# Fitting a minibinder to a Legionella hemerythrin-like protein

A histidine sits in the middle of a helical surface on the target, a hemerythrin-like domain-containing protein from Legionella. Two alanines and a proline lie nearby, and charged side chains border the patch.

Target sequence: MNAIDFLIKEHNHVRETLAQISNPSHPNESREKLFNSLCHELIRHEAMEHAIWYPCFKNNSQLDPAVRHLLSEEKHAENAIEQLKNIHQPHEWEKKFFQLKEEIEKHAQEEEQQFFPAVKKLLSNNELEQIGLDMFHFKQDYEGSLN

Starting minibinder, 76 residues: QSSSEDLEKARELFEKYKDQAKELAKELKEQGDPLGERIEDALELLEEASGSSYFAKHAPAHFAAFLRFVRRRRAQ

Structure prediction before any mutation:
């Protein structure tokens, strides 16, 4: 699986988790458990991007501004997550969570619609396959390091 | 209880893994391997992220996974 397909699969899983949290009639897990699962997925996804993905482009003059923009959006989402952990009133929590959900979706769309097509013009399929293999191994190593 | 001791252990592991990553990057750069610069770039991004309260609790796991990745790529 090449890196772009790997990242899109990760994004779709996050979208599924966001939808489950937004569902008021969800029968299987509490909102708190689903939110903790979302945070774990996002932390791992961002760690992989910082360790493997973005370093591939950090010194590329065409892509570096986009990488900086994407990193700033991630920082904003991180701050929103920390704020959510301190909101105990359900209505305020739901309002803030909806804002976070929209931010995450916008971020994923910017990557998929703008950043990934630009990367495809610069990297071969073979290069993307190697980065995807590194992502797969990083994800396995990440889960193993958490105990 | 465990939070004060856990934070201190996390800081110690963070610094240890950061130092190991820097040493590996230095070795690879001396060998002319382009992976050395990529490790430094990744280290900058991971270090910047670990300065936030959001990532501070997770920094040891991030760096441990990163070191395993570096060692895996070096063996190839």
């Amino acid at each position: 699986m090449n890196a772009i397909d790997f990242l899109i699969k990760e994004h779709n899983h996050v979208r599924e988790t966001l939808a489950q949290i937004s569902n008021p009639s969800h029968p299987n897990e509490s909102r708190e458990k689903l939110f903790n699962s979302l945070c774990h997925e996002l932390i791992r996804h961002e760690a992989m991007e910082h360790a493997i993905w973005y370093p591939c482009f950090k010194n590329n003059s065409q892509l570096d501004p986009a990488v900086r923009h994407l990193l700033s959006e991630e920082k904003h989402a991180e701050n929103a997550i920390e704020q959510l952990k301190n909101i105990h009133q359900p209505h305020e929590w739901e309002k803030k969570f909806f804002q976070l959900k929209e931010e995450i979706e916008k971020h994923a769309q910017e990557e998929e619609q703008q950043f990934f097509p630009a990367v495809k013009k610069l990297l071969s399929n073979n290069e993307l396959e190697q980065i995807g293999l590194d992502m797969f191994h990083f994800k396995q190593d990440y889960e193993g390091s958490l105990n | 209880q465990s939070s004060s001791e856990d934070l201190e252990k996390a800081r110690e592991l963070f610094e240890k893994y950061k130092d190991q990553a820097k040493e590996l990057a230095k070795e690879l750069k001396e060998q002319g391997d382009p992976l050395g610069e990529r490790i430094e770039d990744a280290l900058e991004l991971l270090e910047e992220a670990s300065g936030s309260s959001y990532f501070a609790k997770h920094a040891p796991a991030h760096f441990a996974a990163f070191l395993r990745f570096v060692r895996r790529r070096r063996a190839q």

All structures and outcomes here were computed rather than measured, so real binding may differ.

In the starting design, binder helix 2 lay across that histidine, H50, and the target's A51, P55 and K58. The following loop rested on target I43 and E78, while helix 3 ran along the target from D134 to Y142. Each variant was made from the running best, initially this design, and compared with it. Substitutions always refer to the binder.

## 1. L46M

L46M, in helix 2, left predicted affinity about the same. Methionine packed against target H50 and A51 just as leucine had, suggesting that a flexible hydrophobic side chain of similar size could do the same job. The starting design remained the running best.

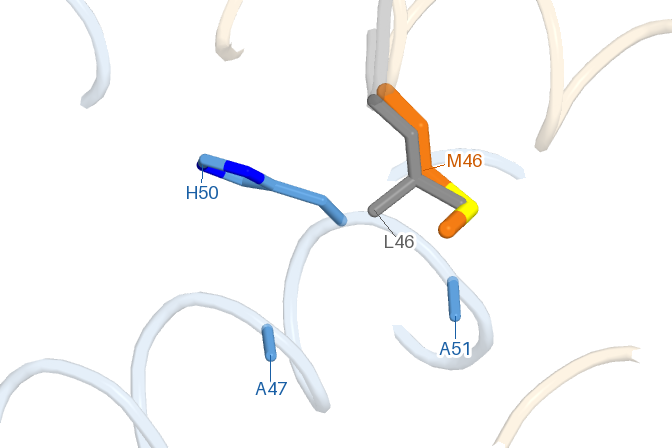
L46M beside target A47, H50 and A51, with the old side chain gray, the new one orange and target residues blue. In every panel, a dashed line is a polar contact in that particular model; the text counts only contacts that most of the models share.

## 2. E44W and A65H

Predicted binding was weaker with E44W in helix 2 and A65H in helix 3, and both were dropped. Binder E44 had formed a salt bridge with target K58, while A65 had nestled against target F138, D141 and Y142. The variant could not be placed reliably, so lost charge pairing and crowding at position 65 are only possible explanations.

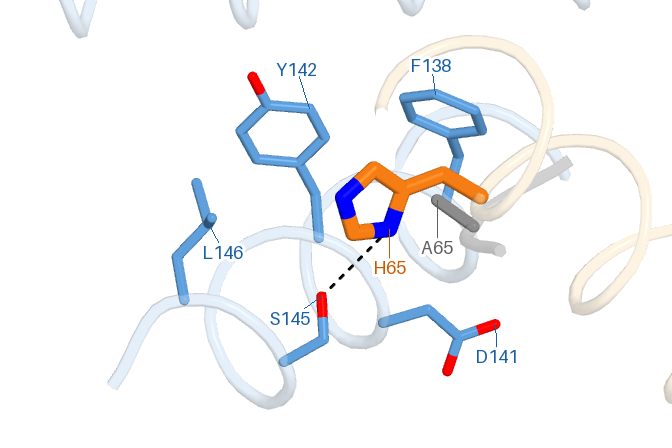
A65H with target F138, D141 and Y142.

## 3. A42G and F55M

With A42G in helix 2 and F55M in the loop, predicted affinity rose. Alanine had rested on target A51 and P55, which glycine only grazed. Methionine kept phenylalanine's contacts with target I43 and E78 but gave up E46 and H50.

Elsewhere, binder L46 reached target A47, binder A61 met target Y142, and binder S53 hydrogen-bonded to target E82. Smaller side chains may have let the binder settle differently, though neither substitution can be credited alone. This variant became the running best.

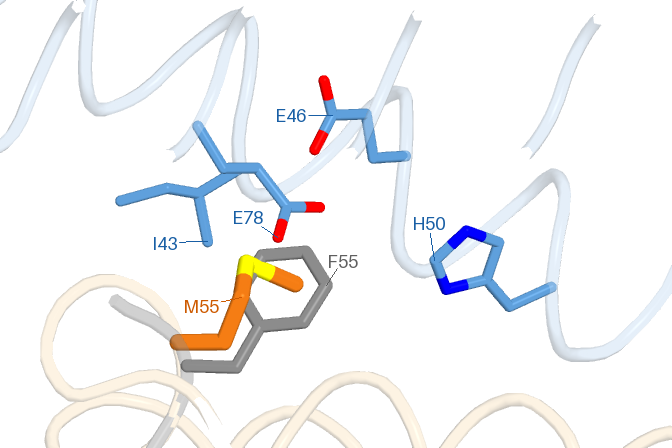
F55M among target I43, E46, H50 and E78.

## 4. A49I and R73K

Combining A49I in helix 2 with R73K in helix 3 made predicted binding far weaker. Binder A49 had only brushed target H50, whereas R73 had formed a salt bridge with target D134. No dependable arrangement emerged for the variant. Isoleucine's branching near the backbone or lysine's shorter reach could have been responsible, and neither was kept.

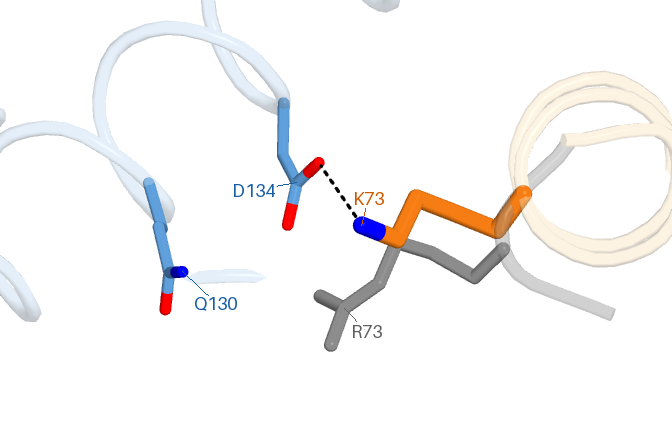
R73K near target Q130 and D134.

## 5. L45W and M55V

L45W in helix 2, paired with M55V in the loop, sent predicted affinity sharply down. Binder L45 had lain against target H50, P55 and K58, and M55 against target I43 and E78. The new contacts were uncertain, but tryptophan may have been too bulky or valine too short. The pair was discarded.

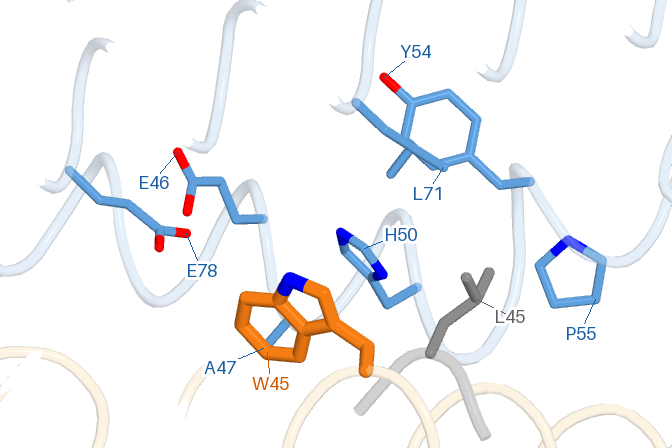
L45W with surrounding target residues, including H50, Y54, P55 and L71.

## 6. R73M

Predicted binding was far weaker with R73M alone, so arginine stayed. Methionine offers a long side chain but no charge to pair with target D134, and the complex could no longer be modelled with confidence. This single substitution suggests that arginine's salt bridge helped anchor helix 3.

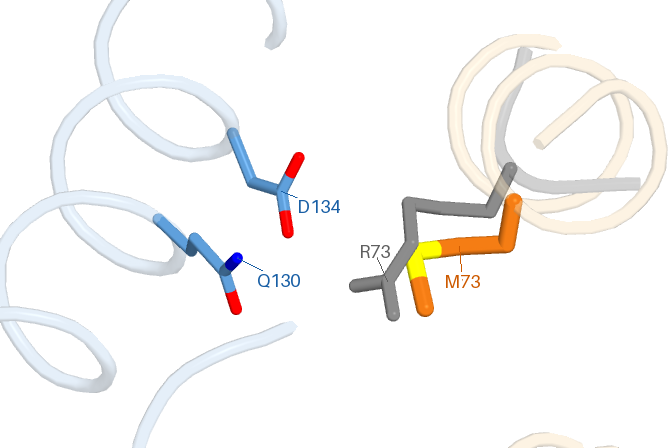
R73M beside target Q130 and D134.

## 7. M55L and F69P

When M55L in the loop was joined by F69P in helix 3, predicted affinity fell steeply. Binder M55 had touched target I43 and E78, and F69 had covered target I52 and D134; the variant had no trustworthy placement. Proline lacks the backbone NH needed for helical hydrogen bonding, making it the likelier culprit, although leucine's effect was not isolated. Neither was carried forward.

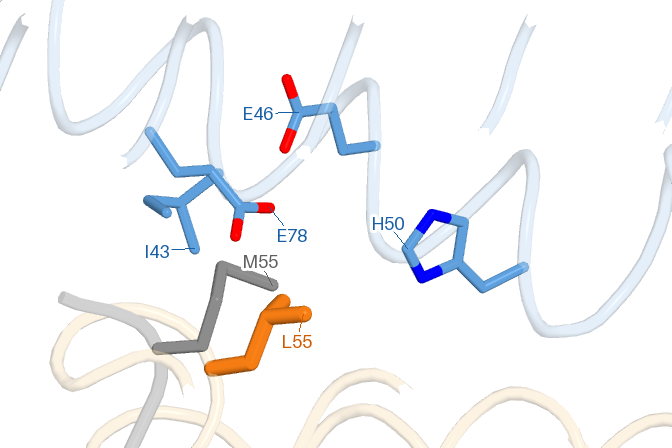
M55L among target I43, E46, H50 and E78.

## 8. L46I

L46I weakened predicted binding and was set aside. Leucine had packed against target A47, H50 and A51, but isoleucine merely skimmed H50. The two are isomers, so shape probably mattered: isoleucine branches nearer the backbone and apparently put its bulk in a less useful place.

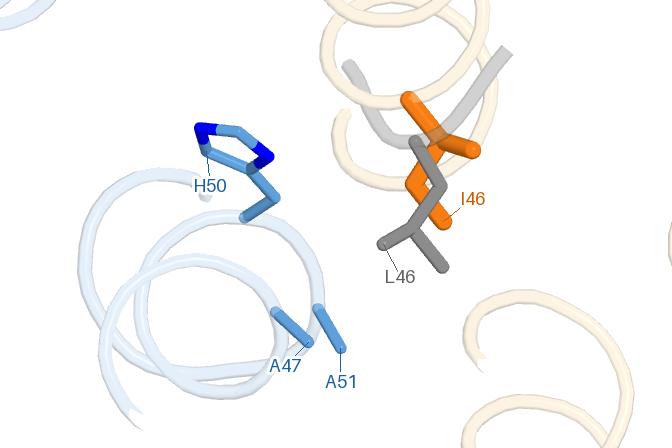
L46I facing target A47, H50 and A51.

## 9. R68N

Predicted affinity hardly moved with R68N in helix 3. Asparagine still leaned on target D141, although binder S53 lost its hydrogen bond to target E82. This arginine had made no salt bridge, which may explain why its charge was dispensable. The running best was unchanged.

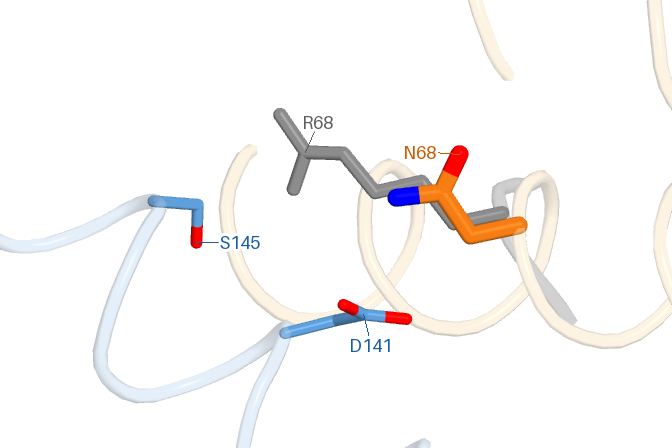
R68N next to target D141 and S145.

## 10. F66M and R72Y

F66M and R72Y, both in helix 3, gave much the same predicted binding and were not adopted. Methionine retained the contact with target A51 and added F138. Tyrosine stayed against target H137, gaining a hydrogen bond to it while giving up arginine's salt bridge with target D141. Gains and losses, here and elsewhere, may have balanced.

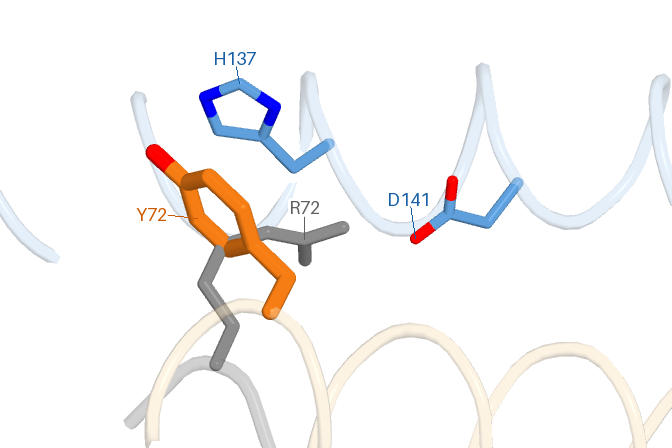
R72Y alongside target H137 and D141.

## 11. E44M and F69D

E44M in helix 2 with F69D in helix 3 caused a large fall in predicted affinity. Methionine removed the charge that had paired with target K58. Aspartate put a negative charge where phenylalanine had met the target's hydrophobic I52 and acidic D134. Either could have hurt, and the variant's position was too uncertain to tell. Both were rejected.

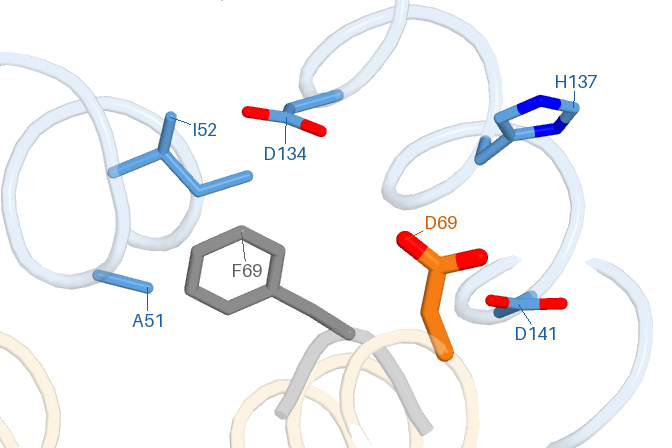
F69D, with the variant laid onto the earlier design's pose, near target I52, D134 and H137.

## 12. R38T

With R38T in helix 2, predicted binding was weaker, and arginine was retained. It had made only glancing contact with target P55 and C56. Threonine packed on P55, but binder D41 lost its hydrogen bond to target N59. That bond also vanished without penalty in variants 1 and 10, so the contacts do not readily explain the result.

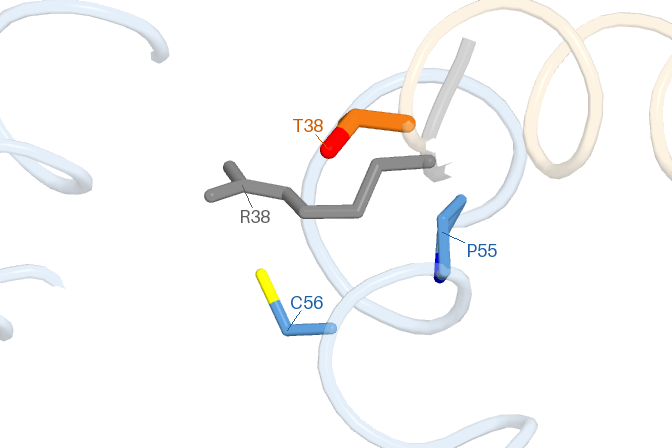
R38T by target P55 and C56.

## 13. D41N

D41N, in helix 2, strengthened predicted binding and joined the running best. Both side chains lay against target P55 and K58, but where aspartate had hydrogen-bonded to target N59, asparagine bonded to the backbone of P55. Its amide can donate a hydrogen to a carbonyl oxygen, which a charged aspartate cannot, and this plausibly helped. Binder R38 also gained packing on target C56 and a salt bridge with target E127.

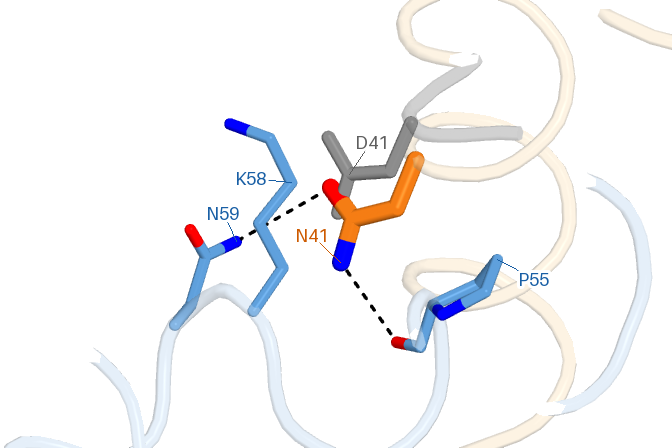
D41N with target P55, K58 and N59.

## 14. L45V

Predicted affinity fell a long way with L45V, so leucine remained. Valine still touched target H50, P55 and K58, but exchanged the target's Y54 for L71. Binder E44 lost its salt bridge to target K58, and binder R38 switched from target E127 to D134. The shorter side chain may have shifted how helix 2 sat, disturbing its neighbors.

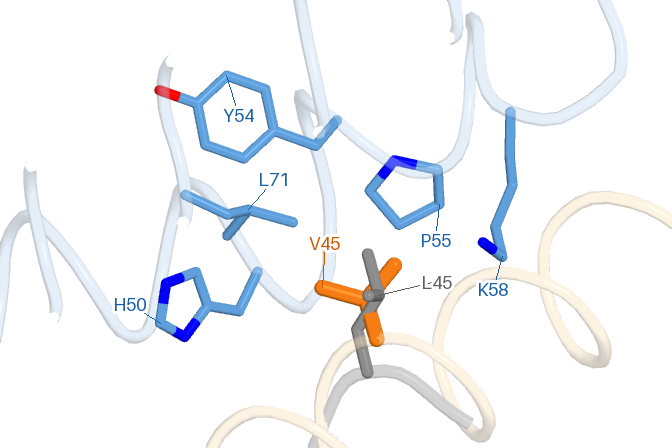
L45V among target H50, Y54, P55, K58 and L71.

## 15. H62I

H62I, in helix 3, raised predicted affinity and was carried forward. Isoleucine kept histidine's packing on target A47 and Y142 while losing the hydrogen bond to Y142. Binder M55 also traded target E78 for A47. A nonpolar side chain may suit the space between a methyl group and an aromatic ring, because a hydrogen bond does not always repay the cost of taking a polar group out of water.

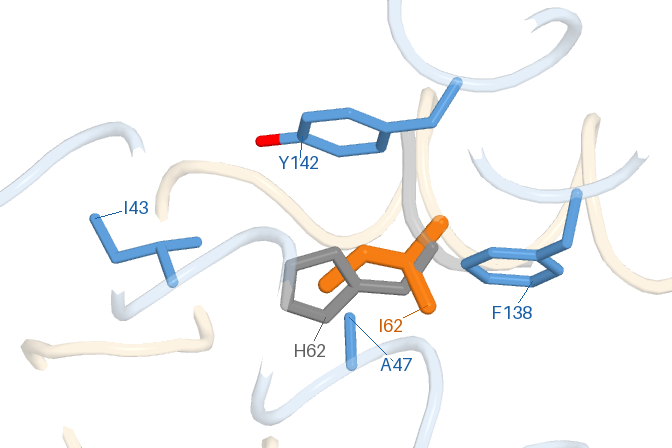
H62I amid target I43, A47, F138 and Y142.

## 16. L46E

L46E made predicted binding much weaker and was discarded. Leucine's packing on target H50 and A51 gave way to faint contact with those residues and A47. The target's alanines offer a carboxylate no side-chain partner, so glutamate probably sacrificed hydrophobic contact for little in return.

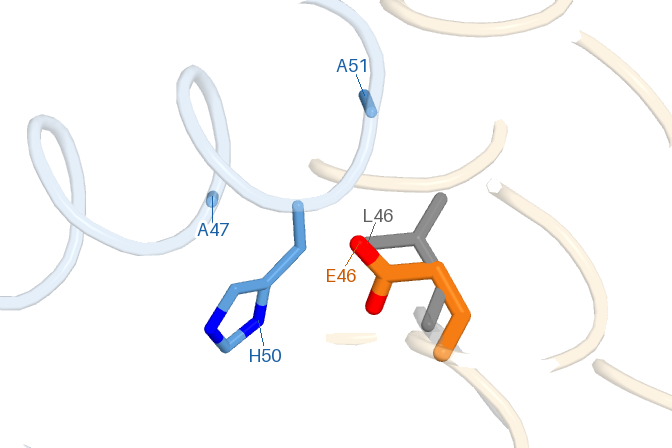
L46E opposite target A47, H50 and A51.

## 17. Y54L

Y54L, in the binder's loop, left predicted affinity essentially level. Leucine preserved tyrosine's contacts with target I43, E78 and I81 and added E82, while binder S52 and S53 gained hydrogen bonds to those two glutamates. The aromatic ring seemed unnecessary, yet the extra contacts brought no clear benefit, and tyrosine stayed.

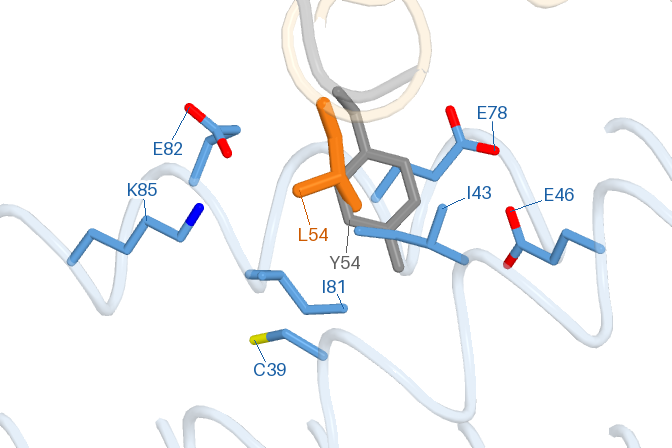
Y54L with nearby target residues, including I43, E78, I81 and E82.

## 18. N41H and L46M

Predicted binding was about as strong with N41H and L46M as without them. Histidine stayed against target P55 and K58 but lacked asparagine's hydrogen bonding, and methionine again covered target H50 and A51. The bond to the target backbone thus appeared replaceable, at least in this combination. Neither substitution was kept.

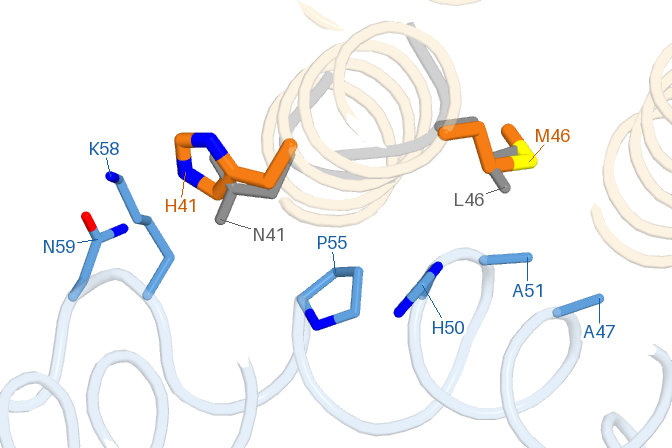
N41H and L46M along target A47, H50, A51, P55, K58 and N59.

## 19. I39V and A49L

With I39V and A49L, both in helix 2, predicted binding was stronger, and the pair entered the running best. Binder position 39 had no consistent target contact before or after. At 49, leucine packed against target H50, which alanine had scarcely reached. Binder R38 gained a salt bridge with target D134, and binder M55 moved from target A47 to I43. Fuller coverage of H50 is a plausible cause, but an indirect contribution from valine cannot be excluded.

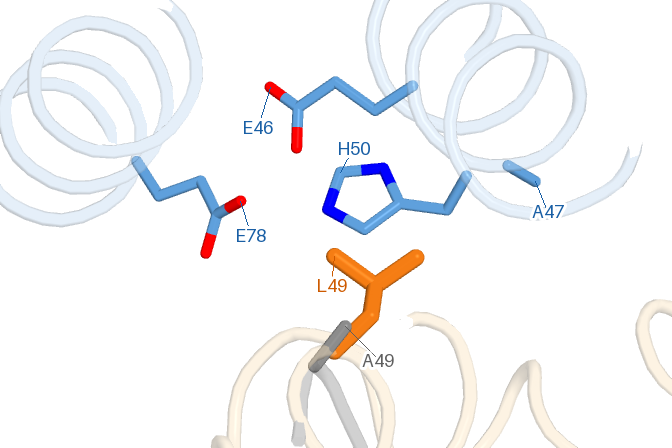
A49L near target E46, A47, H50 and E78.

## The resulting design

Variant 19 was the overall best, carrying I39V, D41N, A42G, A49L, F55M and H62I. Its predicted binding was far stronger than the starting design's, and its interface was modelled with confidence.

Final sequence: QSSSEDLEKARELFEKYKDQAKELAKELKEQGDPLGERVENGLELLEELSGSSYMAKHAPAIFAAFLRFVRRRRAQ

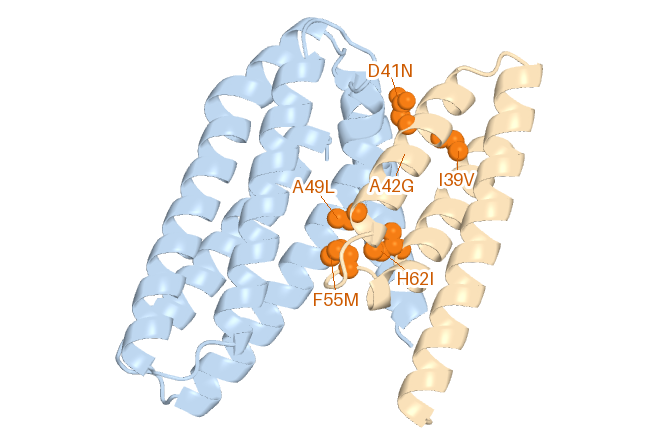
The whole final complex, with the target pale blue, the binder pale orange and side chains that differ from the start as orange spheres.

## What this target wants from a binder

The predictions favor leucines on binder helix 2 around target H50. At 45, shortening leucine to valine was very costly. Position 46 accepted leucine or methionine, but isoleucine and especially glutamate lowered predicted affinity. Leucine at 49 was favored together with valine at 39, as was glycine at 42 with methionine at 55.

Further along the binder, the predictions favor nonpolar packing: tyrosine or leucine at 54 against target I43 and I81, and isoleucine at 62 against target A47 and Y142. Binder A65 and F69 seem worth preserving, though each was changed only in pairs.

At the edges, they favor asparagine over aspartate at binder position 41, beside target P55, and arginines at 38 and 73, both finally paired with target D134. Binder E44 probably contributes through target K58, whereas binder positions 66, 68 and 72 tolerated change.

The predictions argue against branching near the backbone at binder positions 45 and 46, acidic side chains on the nonpolar patches, and removing the charge at 73. On the less direct evidence of paired substitutions, they also discourage tryptophan at 45 and proline within helix 3.